Nanobody substitutions against a STAS domain-containing protein

The target is a STAS domain-containing protein from Actinomycetes.

Target sequence: MLPLTDRPGWRAAGEISLLTRPAWERTLDRLARSDEETCHLELSAVTFVDVAGVSALAMTAQGLPQGRRIVLEEPPDTLRRVLDMFWPDLLSVEVMGR

Starting nanobody, numbered sequentially along the chain: QVQLVESGGGMVQPGGSLRLSCAASGFSFLFYPMSWVRRAPGKGPEWVSTIVGRGGNAYYADSVKGRFTISRDNAKNTLYLQMNSLKPEDTALYYCARVFGFRDAELTYDYWGQGTQVTVSS

All structures and effects on binding described here are computed predictions, not measurements.

1. What's the likely effect of L30W + F102I? Result: A loss in binding is predicted, so the starting design remains the incumbent, the best design so far. The pair enlarges a side chain in the binder's CDR1 loop and replaces an aromatic ring in CDR3 with a branched aliphatic group. Neither design can be placed reliably on the target, so contacts cannot explain the loss, and neither substitution can be blamed alone.

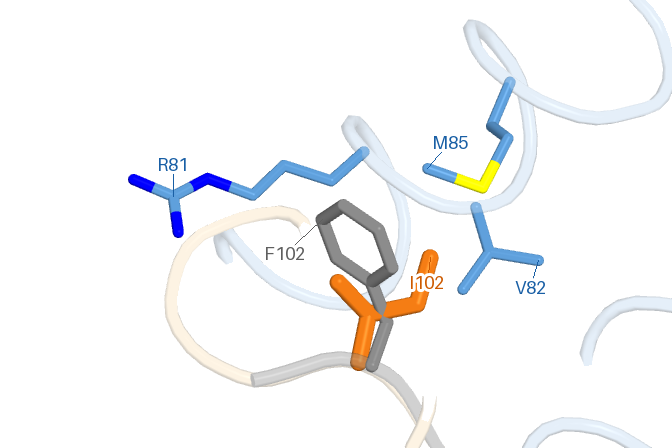
F102I beside target Arg81, Val82 and Met85, with the old side chain in gray, the new one in orange and target residues in blue. Only one of the repeated predictions is pictured each time, with dashes for its possible hydrogen bonds; some don't hold up in repeat predictions, and the text doesn't count them.

2. Does F31A cost us anything in predicted binding to the target? Result: Yes, binding is predicted to weaken. Alanine cuts the binder's CDR1 residue Phe31 back to a methyl group. The binding geometry stays uncertain, so the trial shows only that removing this much bulk does not help.

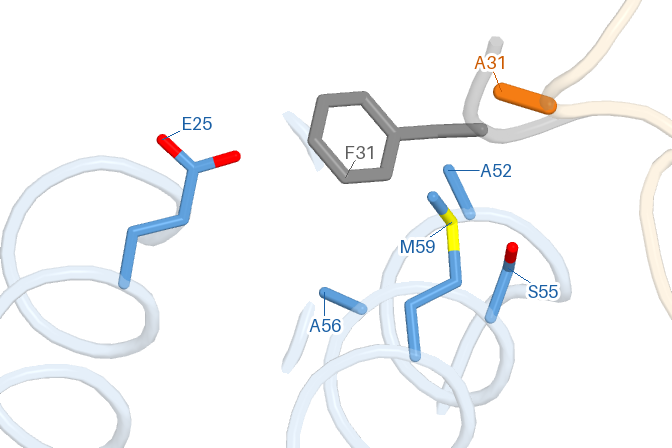
F31A beside target Glu25, Ala52, Ser55, Ala56 and Met59.

3. Does L107F improve predicted binding, or is it a liability? Result: It's a predicted liability. Binder position 107, in CDR3, stays hydrophobic but takes on a larger, rigid ring. With no dependable arrangement of the complex before or after, the structural cause is unknown.

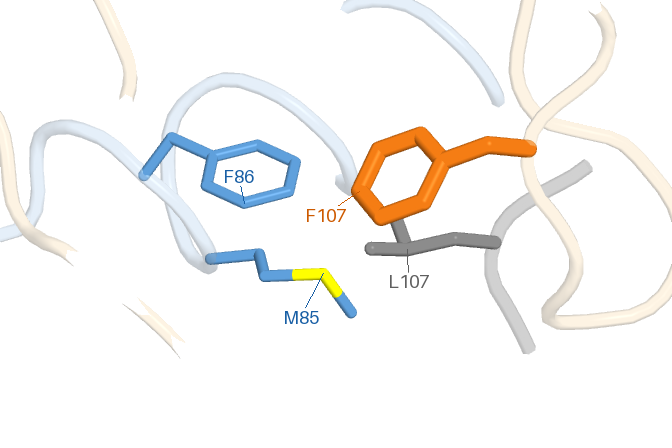
L107F beside target Met85 and Phe86.

4. What's the likely effect of G55V + Y59G? Result: A predicted loss in binding, and the starting design stays. Both substitutions lie in the binder's CDR2, where one restricts a flexible glycine position and the other removes an aromatic side chain. Their effects cannot be separated, and neither complex is defined well enough to supply contacts.

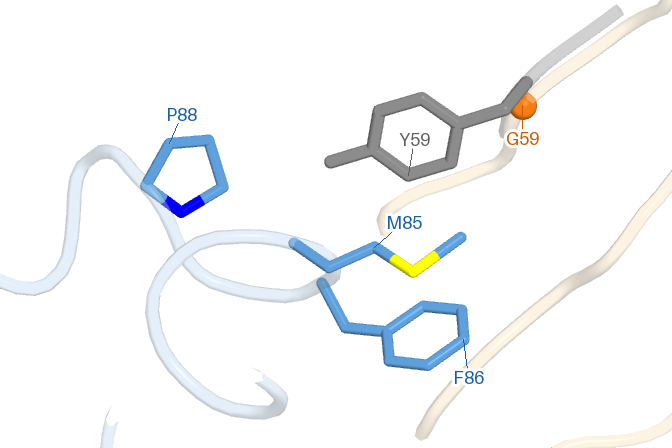
Y59G beside target Met85, Phe86 and Pro88.

5. Does F31L cost us anything in predicted binding? Result: No, it is predicted to gain binding, and it becomes the incumbent. The nanobody, previously hard to place, now adopts a credible pose. Its Leu31 rests against target Ala52, Ala56 and Met59, with a backbone hydrogen bond to target Ser55. Since both phenylalanine and alanine fare worse, this helical patch seems to suit a medium-sized hydrophobic side chain, long enough to reach it but less bulky than a ring.

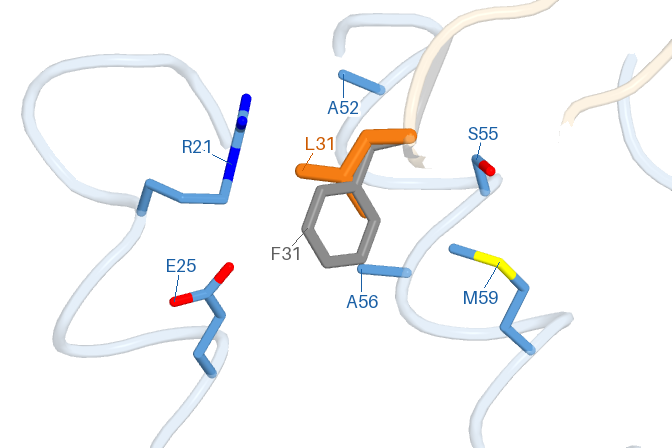
F31L beside target Arg21, Ala52, Ser55, Ala56 and Met59.

6. Does R54L improve predicted binding, or is it a liability? Result: It improves predicted binding and is carried forward. In the binder's CDR2, Arg54 only grazes target Met59 and Gln62, whereas Leu54 packs against Met59. Replacing a long, charged side chain that does little at the interface with a nonpolar partner for methionine plausibly accounts for the gain.

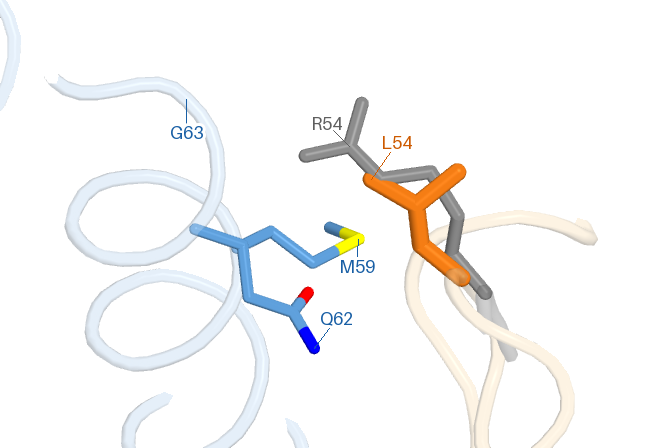
R54L beside target Met59, Gln62 and Gly63.

7. What's the likely effect of F102D? Result: An expected loss in binding on this incumbent. The binder's Phe102, in CDR3, lies against target Arg81, Val82 and Met85. Asp102 forms a salt bridge with Arg81 and still meets Met85, but loses Val82. Elsewhere, binder Leu31 trades packing with target Arg21, Ala52 and Ser55 for Met59, and binder Leu107 gains target Met85. Here the charge pair apparently fails to repay the lost ring and the shifted packing.

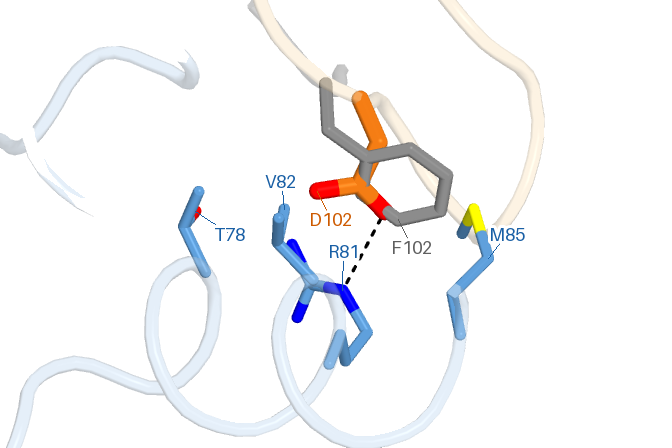
F102D beside target Thr78, Arg81, Val82 and Met85.

8. Does V99N cost us anything in predicted binding? Result: Yes, binding is expected to suffer. The binder's Val99, in CDR3, sits against target Val51, which Asn99 hardly reaches. Binder Pro33 and Leu107 gain contact with target Phe86 and Met85, respectively, while binder Leu31 loses its packing with target Ser55. A polar amide is probably a poor replacement for valine in these nonpolar surroundings.

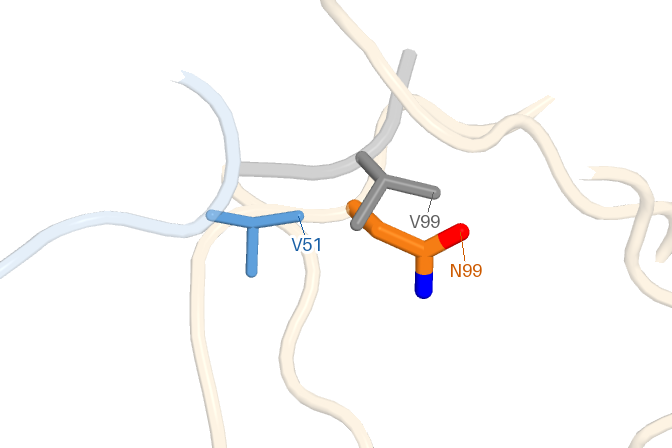
V99N beside target Val51.

9. Does Y32F improve predicted binding, or is it a liability? Result: It's computed to be a liability. The substitution removes only the hydroxyl from the binder's Tyr32 in CDR1, and either ring contacts target Ala52. The hydroxyl appears to matter, but the contacts do not show why.

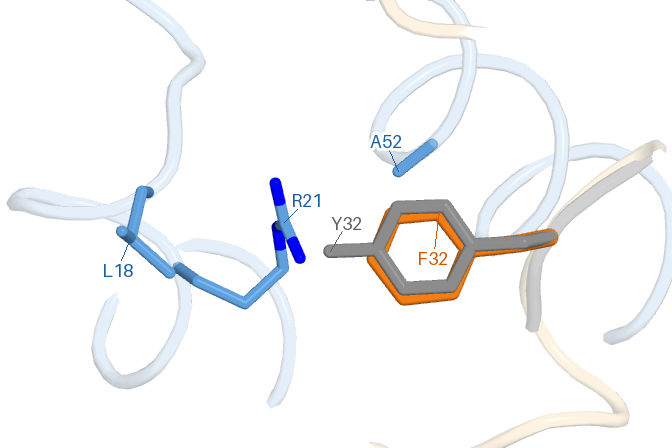
Y32F beside target Leu18, Arg21 and Ala52.

10. What's the likely effect of L31F + L54I? Result: A large predicted loss in binding. In the incumbent, binder Leu31 fits against target Arg21, Ala52, Ser55 and Ala56, and binder Leu54 against target Met59. The variant can no longer be positioned reliably. Restoring Phe31 is the natural suspect, given trial 5, although isoleucine's different branching at position 54 may contribute.

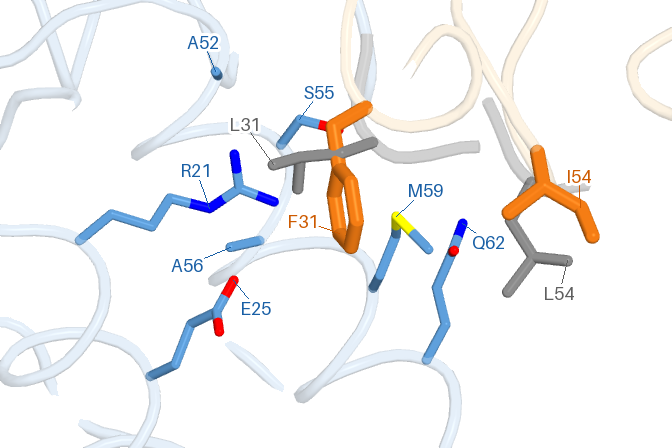
L31F + L54I beside target Arg21, Ala52, Ser55, Ala56, Met59 and Gln62.

11. Does L54D + G101V cost us anything in predicted binding? Result: No, the pair gains predicted binding, and both substitutions enter the incumbent. In CDR3, binder Gly101 only brushes target Val51, while Val101 packs against target Phe48 and Asp50. In CDR2, binder Asp54 gives up leucine's packing with target Met59, keeping only marginal contact with it and Gln62. Binder Leu31 also loses packing with target Ser55. The added valine surface may outweigh these losses, but neither substitution is tested alone.

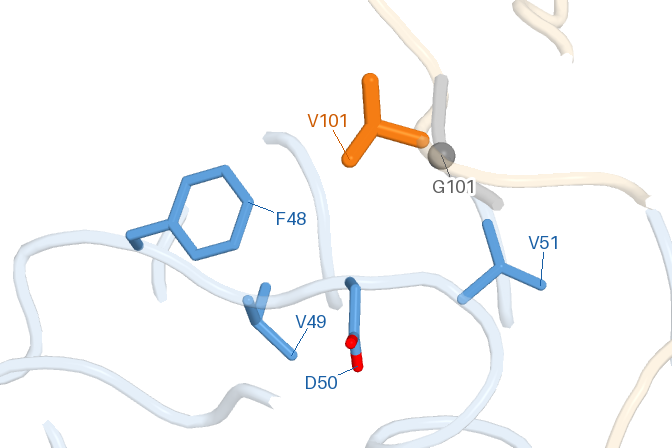
G101V beside target Phe48, Val49, Asp50 and Val51.

12. Does V52E improve predicted binding, or is it a liability? Result: It's predicted to be a severe liability. The binder's Val52, in CDR2, nestles against target Phe86 and Trp87, and with glutamate there the complex has no trustworthy geometry. Burying a carboxylate against these aromatic rings would strip away its water without offering a countercharge, which probably explains the loss.

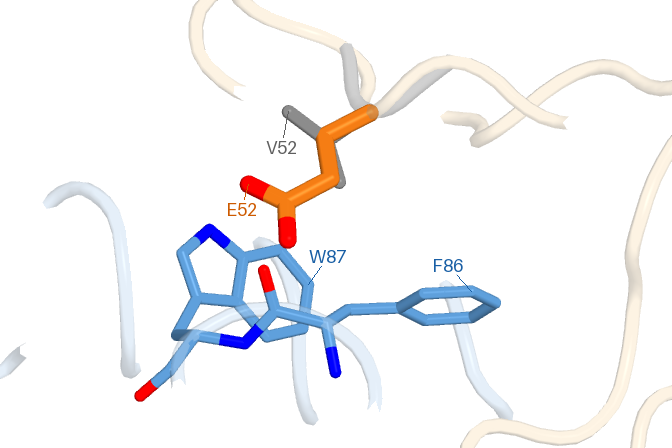
V52E, with the variant laid onto the earlier design's pose, beside target Phe86 and Trp87.

13. What's the likely effect of L107Y? Result: A large drop in modelled binding. Binder Leu107 contacts target Phe86, whereas the tyrosine variant has no clear placement on the target. Phenylalanine also fares worse here in trial 3, which suggests that this CDR3 position accommodates leucine's shape better than an aromatic ring.

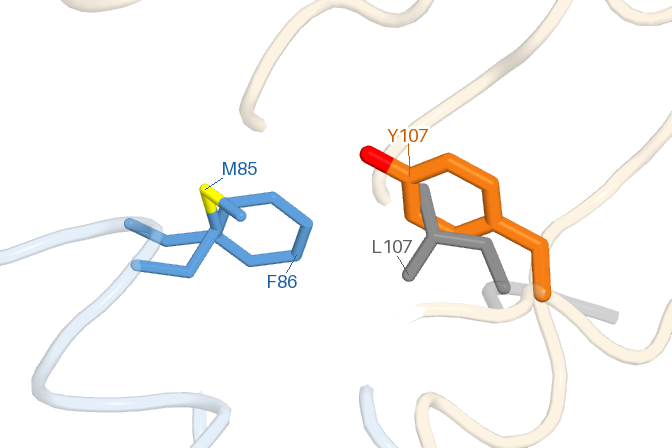
L107Y beside target Met85 and Phe86.

14. Does V52P cost us anything in predicted binding? Result: Yes, modelled binding weakens. Binder Pro52 keeps valine's contacts with target Phe86 and Trp87, but the surrounding hydrogen bonds change. The side chains of binder Asn57 and Tyr59 lose theirs to the Phe86 backbone, while binder Asp54, Gly55 and Asn57 gain backbone bonds to target Trp87, Gln62 and Phe86, respectively. Proline's constrained ring may push CDR2 into a less favorable arrangement despite the new bonds.

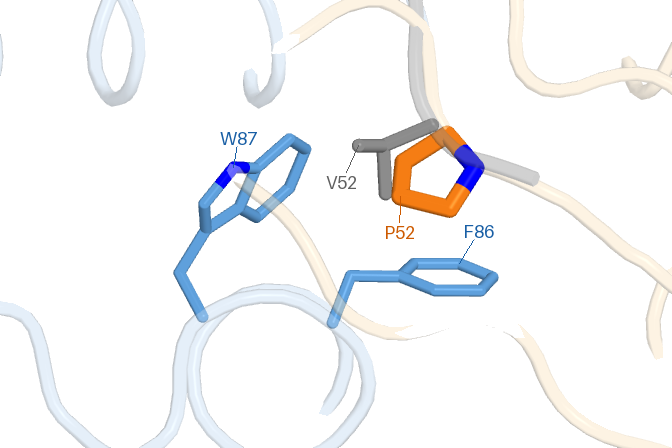
V52P beside target Phe86 and Trp87.

15. Does F102D improve predicted binding on the present incumbent, or is it a liability? Result: It greatly improves predicted binding and is carried forward. Binder Phe102 lies against target Arg81, Val82 and Met85, whereas Asp102 only skims target Phe48 and Thr78, so its own contacts do not explain the gain. Around it, binder Val101 gains target Val51, binder Val99 moves from Val51 to target Phe86, and binder Asp54 settles against target Met59. Binder Phe100 loses its packing with target Asp50 and its backbone hydrogen bond to Val51. The same substitution fares worse in trial 7, before L54D + G101V, so its effect depends on that background. Perhaps removing the ring lets CDR3 reseat around Val101.

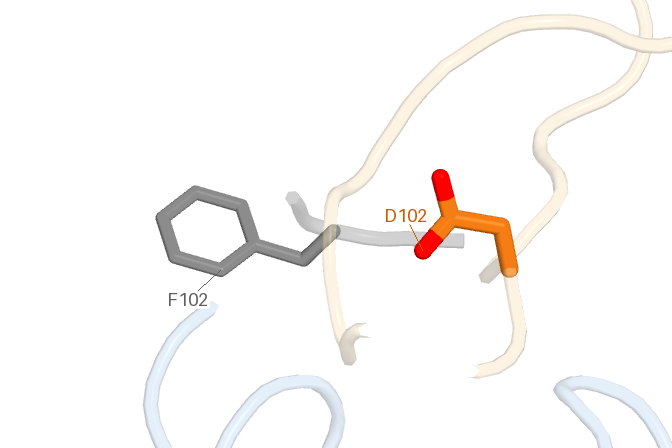
F102D, with the old binder laid onto the new pose and no target residue close enough to be drawn.

16. What's the likely effect of L31N + D54E? Result: A predicted loss in binding. Binder Asn31 keeps the contact with target Ala52 and the backbone hydrogen bond to Ser55, but loses leucine's packing with target Arg21 and Ala56. Binder Glu54 makes only glancing contact with target Met59, where Asp54 packs. Thinner coverage of this helical surface is a reasonable explanation, though each substitution's share is unknown.

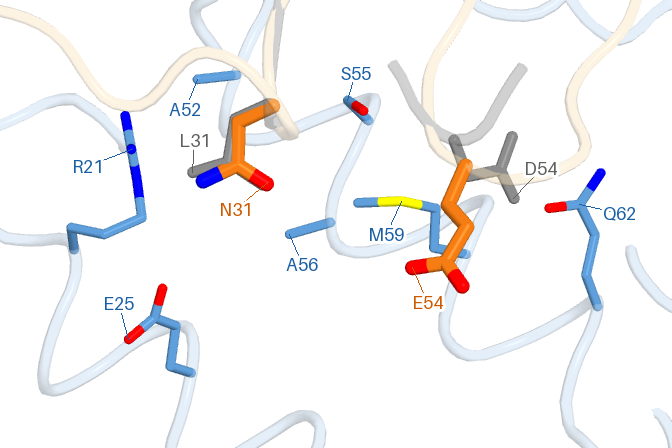
L31N + D54E beside target Arg21, Ala52, Ser55, Ala56, Met59 and Gln62.

17. Does Y59W cost us anything in predicted binding? Result: No real cost; predicted binding holds about level, and the incumbent keeps Tyr59. This binder CDR2 residue lies against target Phe86 and hydrogen bonds to its backbone. Trp59 retains the packing without the bond, suggesting either that the bond adds little or that the larger ring compensates.

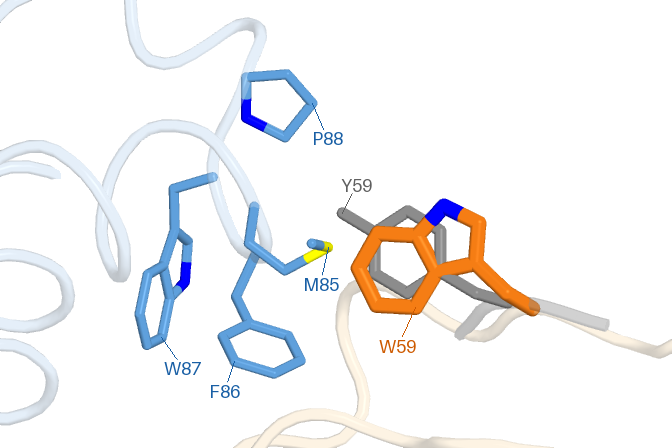
Y59W beside target Met85, Phe86, Trp87 and Pro88.

18. Does A105L improve predicted binding, or is it a liability? Result: It's a major predicted liability. The binder's Ala105, in CDR3, touches target Asp77 and Thr78. Leu105 keeps these contacts and adds packing and a backbone hydrogen bond with target Arg81, while binder Tyr32 gains target Val51. However, binder Val101 loses target Asp50, Val51 and Thr78. The bulkier side chain may lever the loop away, giving up more valuable packing than it adds.

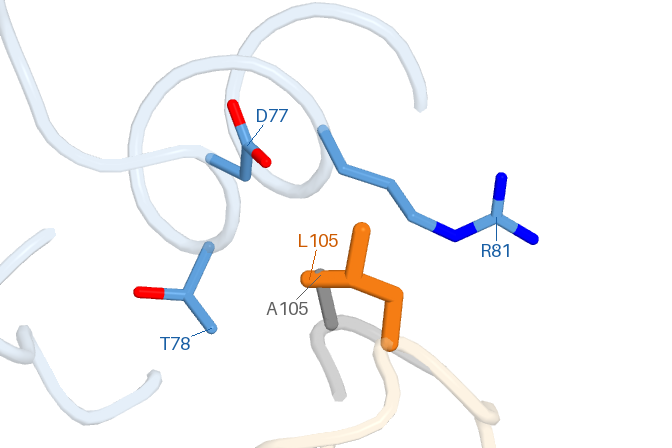
A105L beside target Asp77, Thr78 and Arg81.

The best design overall is the incumbent from trial 15, which carries F31L + R54D + G101V + F102D relative to the start. It is predicted to bind far better than the starting nanobody, and its interface is modelled with confidence.

Final sequence: QVQLVESGGGMVQPGGSLRLSCAASGFSFLLYPMSWVRRAPGKGPEWVSTIVGDGGNAYYADSVKGRFTISRDNAKNTLYLQMNSLKPEDTALYYCARVFVDRDAELTYDYWGQGTQVTVSS

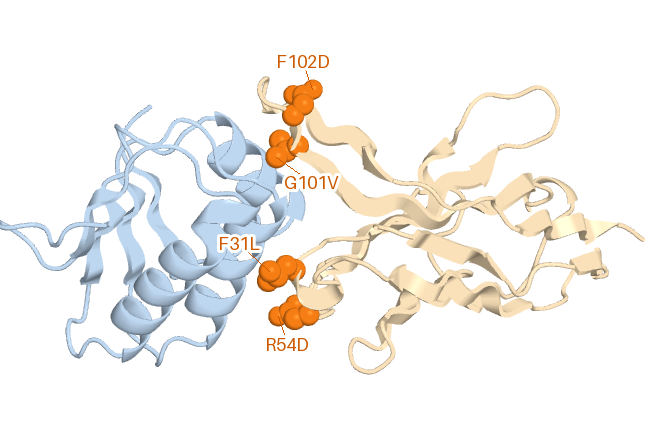
The whole final complex, with the target in pale blue, the binder in pale orange and the side chains that differ from the start as orange spheres.

Against this target, the predictions favor closely fitted hydrophobic side chains of modest size. The target's helical surface at Arg21, Ala52 and Ala56 suits binder Leu31 better than alanine or phenylalanine, with tyrosine preferred to phenylalanine at neighboring position 32. Binder Leu30 and Asp54 cover target Met59. Leucine beats arginine at position 54, while the merit of aspartate itself is not isolated.

The target's Phe86 is a hub, surrounded by binder Pro33, Thr50, Val52, Tyr59, Val99 and Leu107, with binder Asn57 and Tyr59 hydrogen bonding to its backbone. Here the predictions favor valine at 52 and 99, leucine at 107, and either tyrosine or tryptophan at 59. In CDR3, binder Val101 packs against target Phe48, Asp50, Val51, Thr78 and Val82, and binder Arg103 forms a salt bridge with target Glu15, though its contribution is untested. With Asp54 and Val101 in place, the binder does best with aspartate at 102 and a small alanine at 105.

The predictions argue against glutamate or proline at binder position 52, asparagine at 99, aromatic rings at 107 and leucine's bulk at 105. They also warn against choosing a substitution for a new salt bridge or hydrogen bond alone, since the packing it disturbs elsewhere may matter more.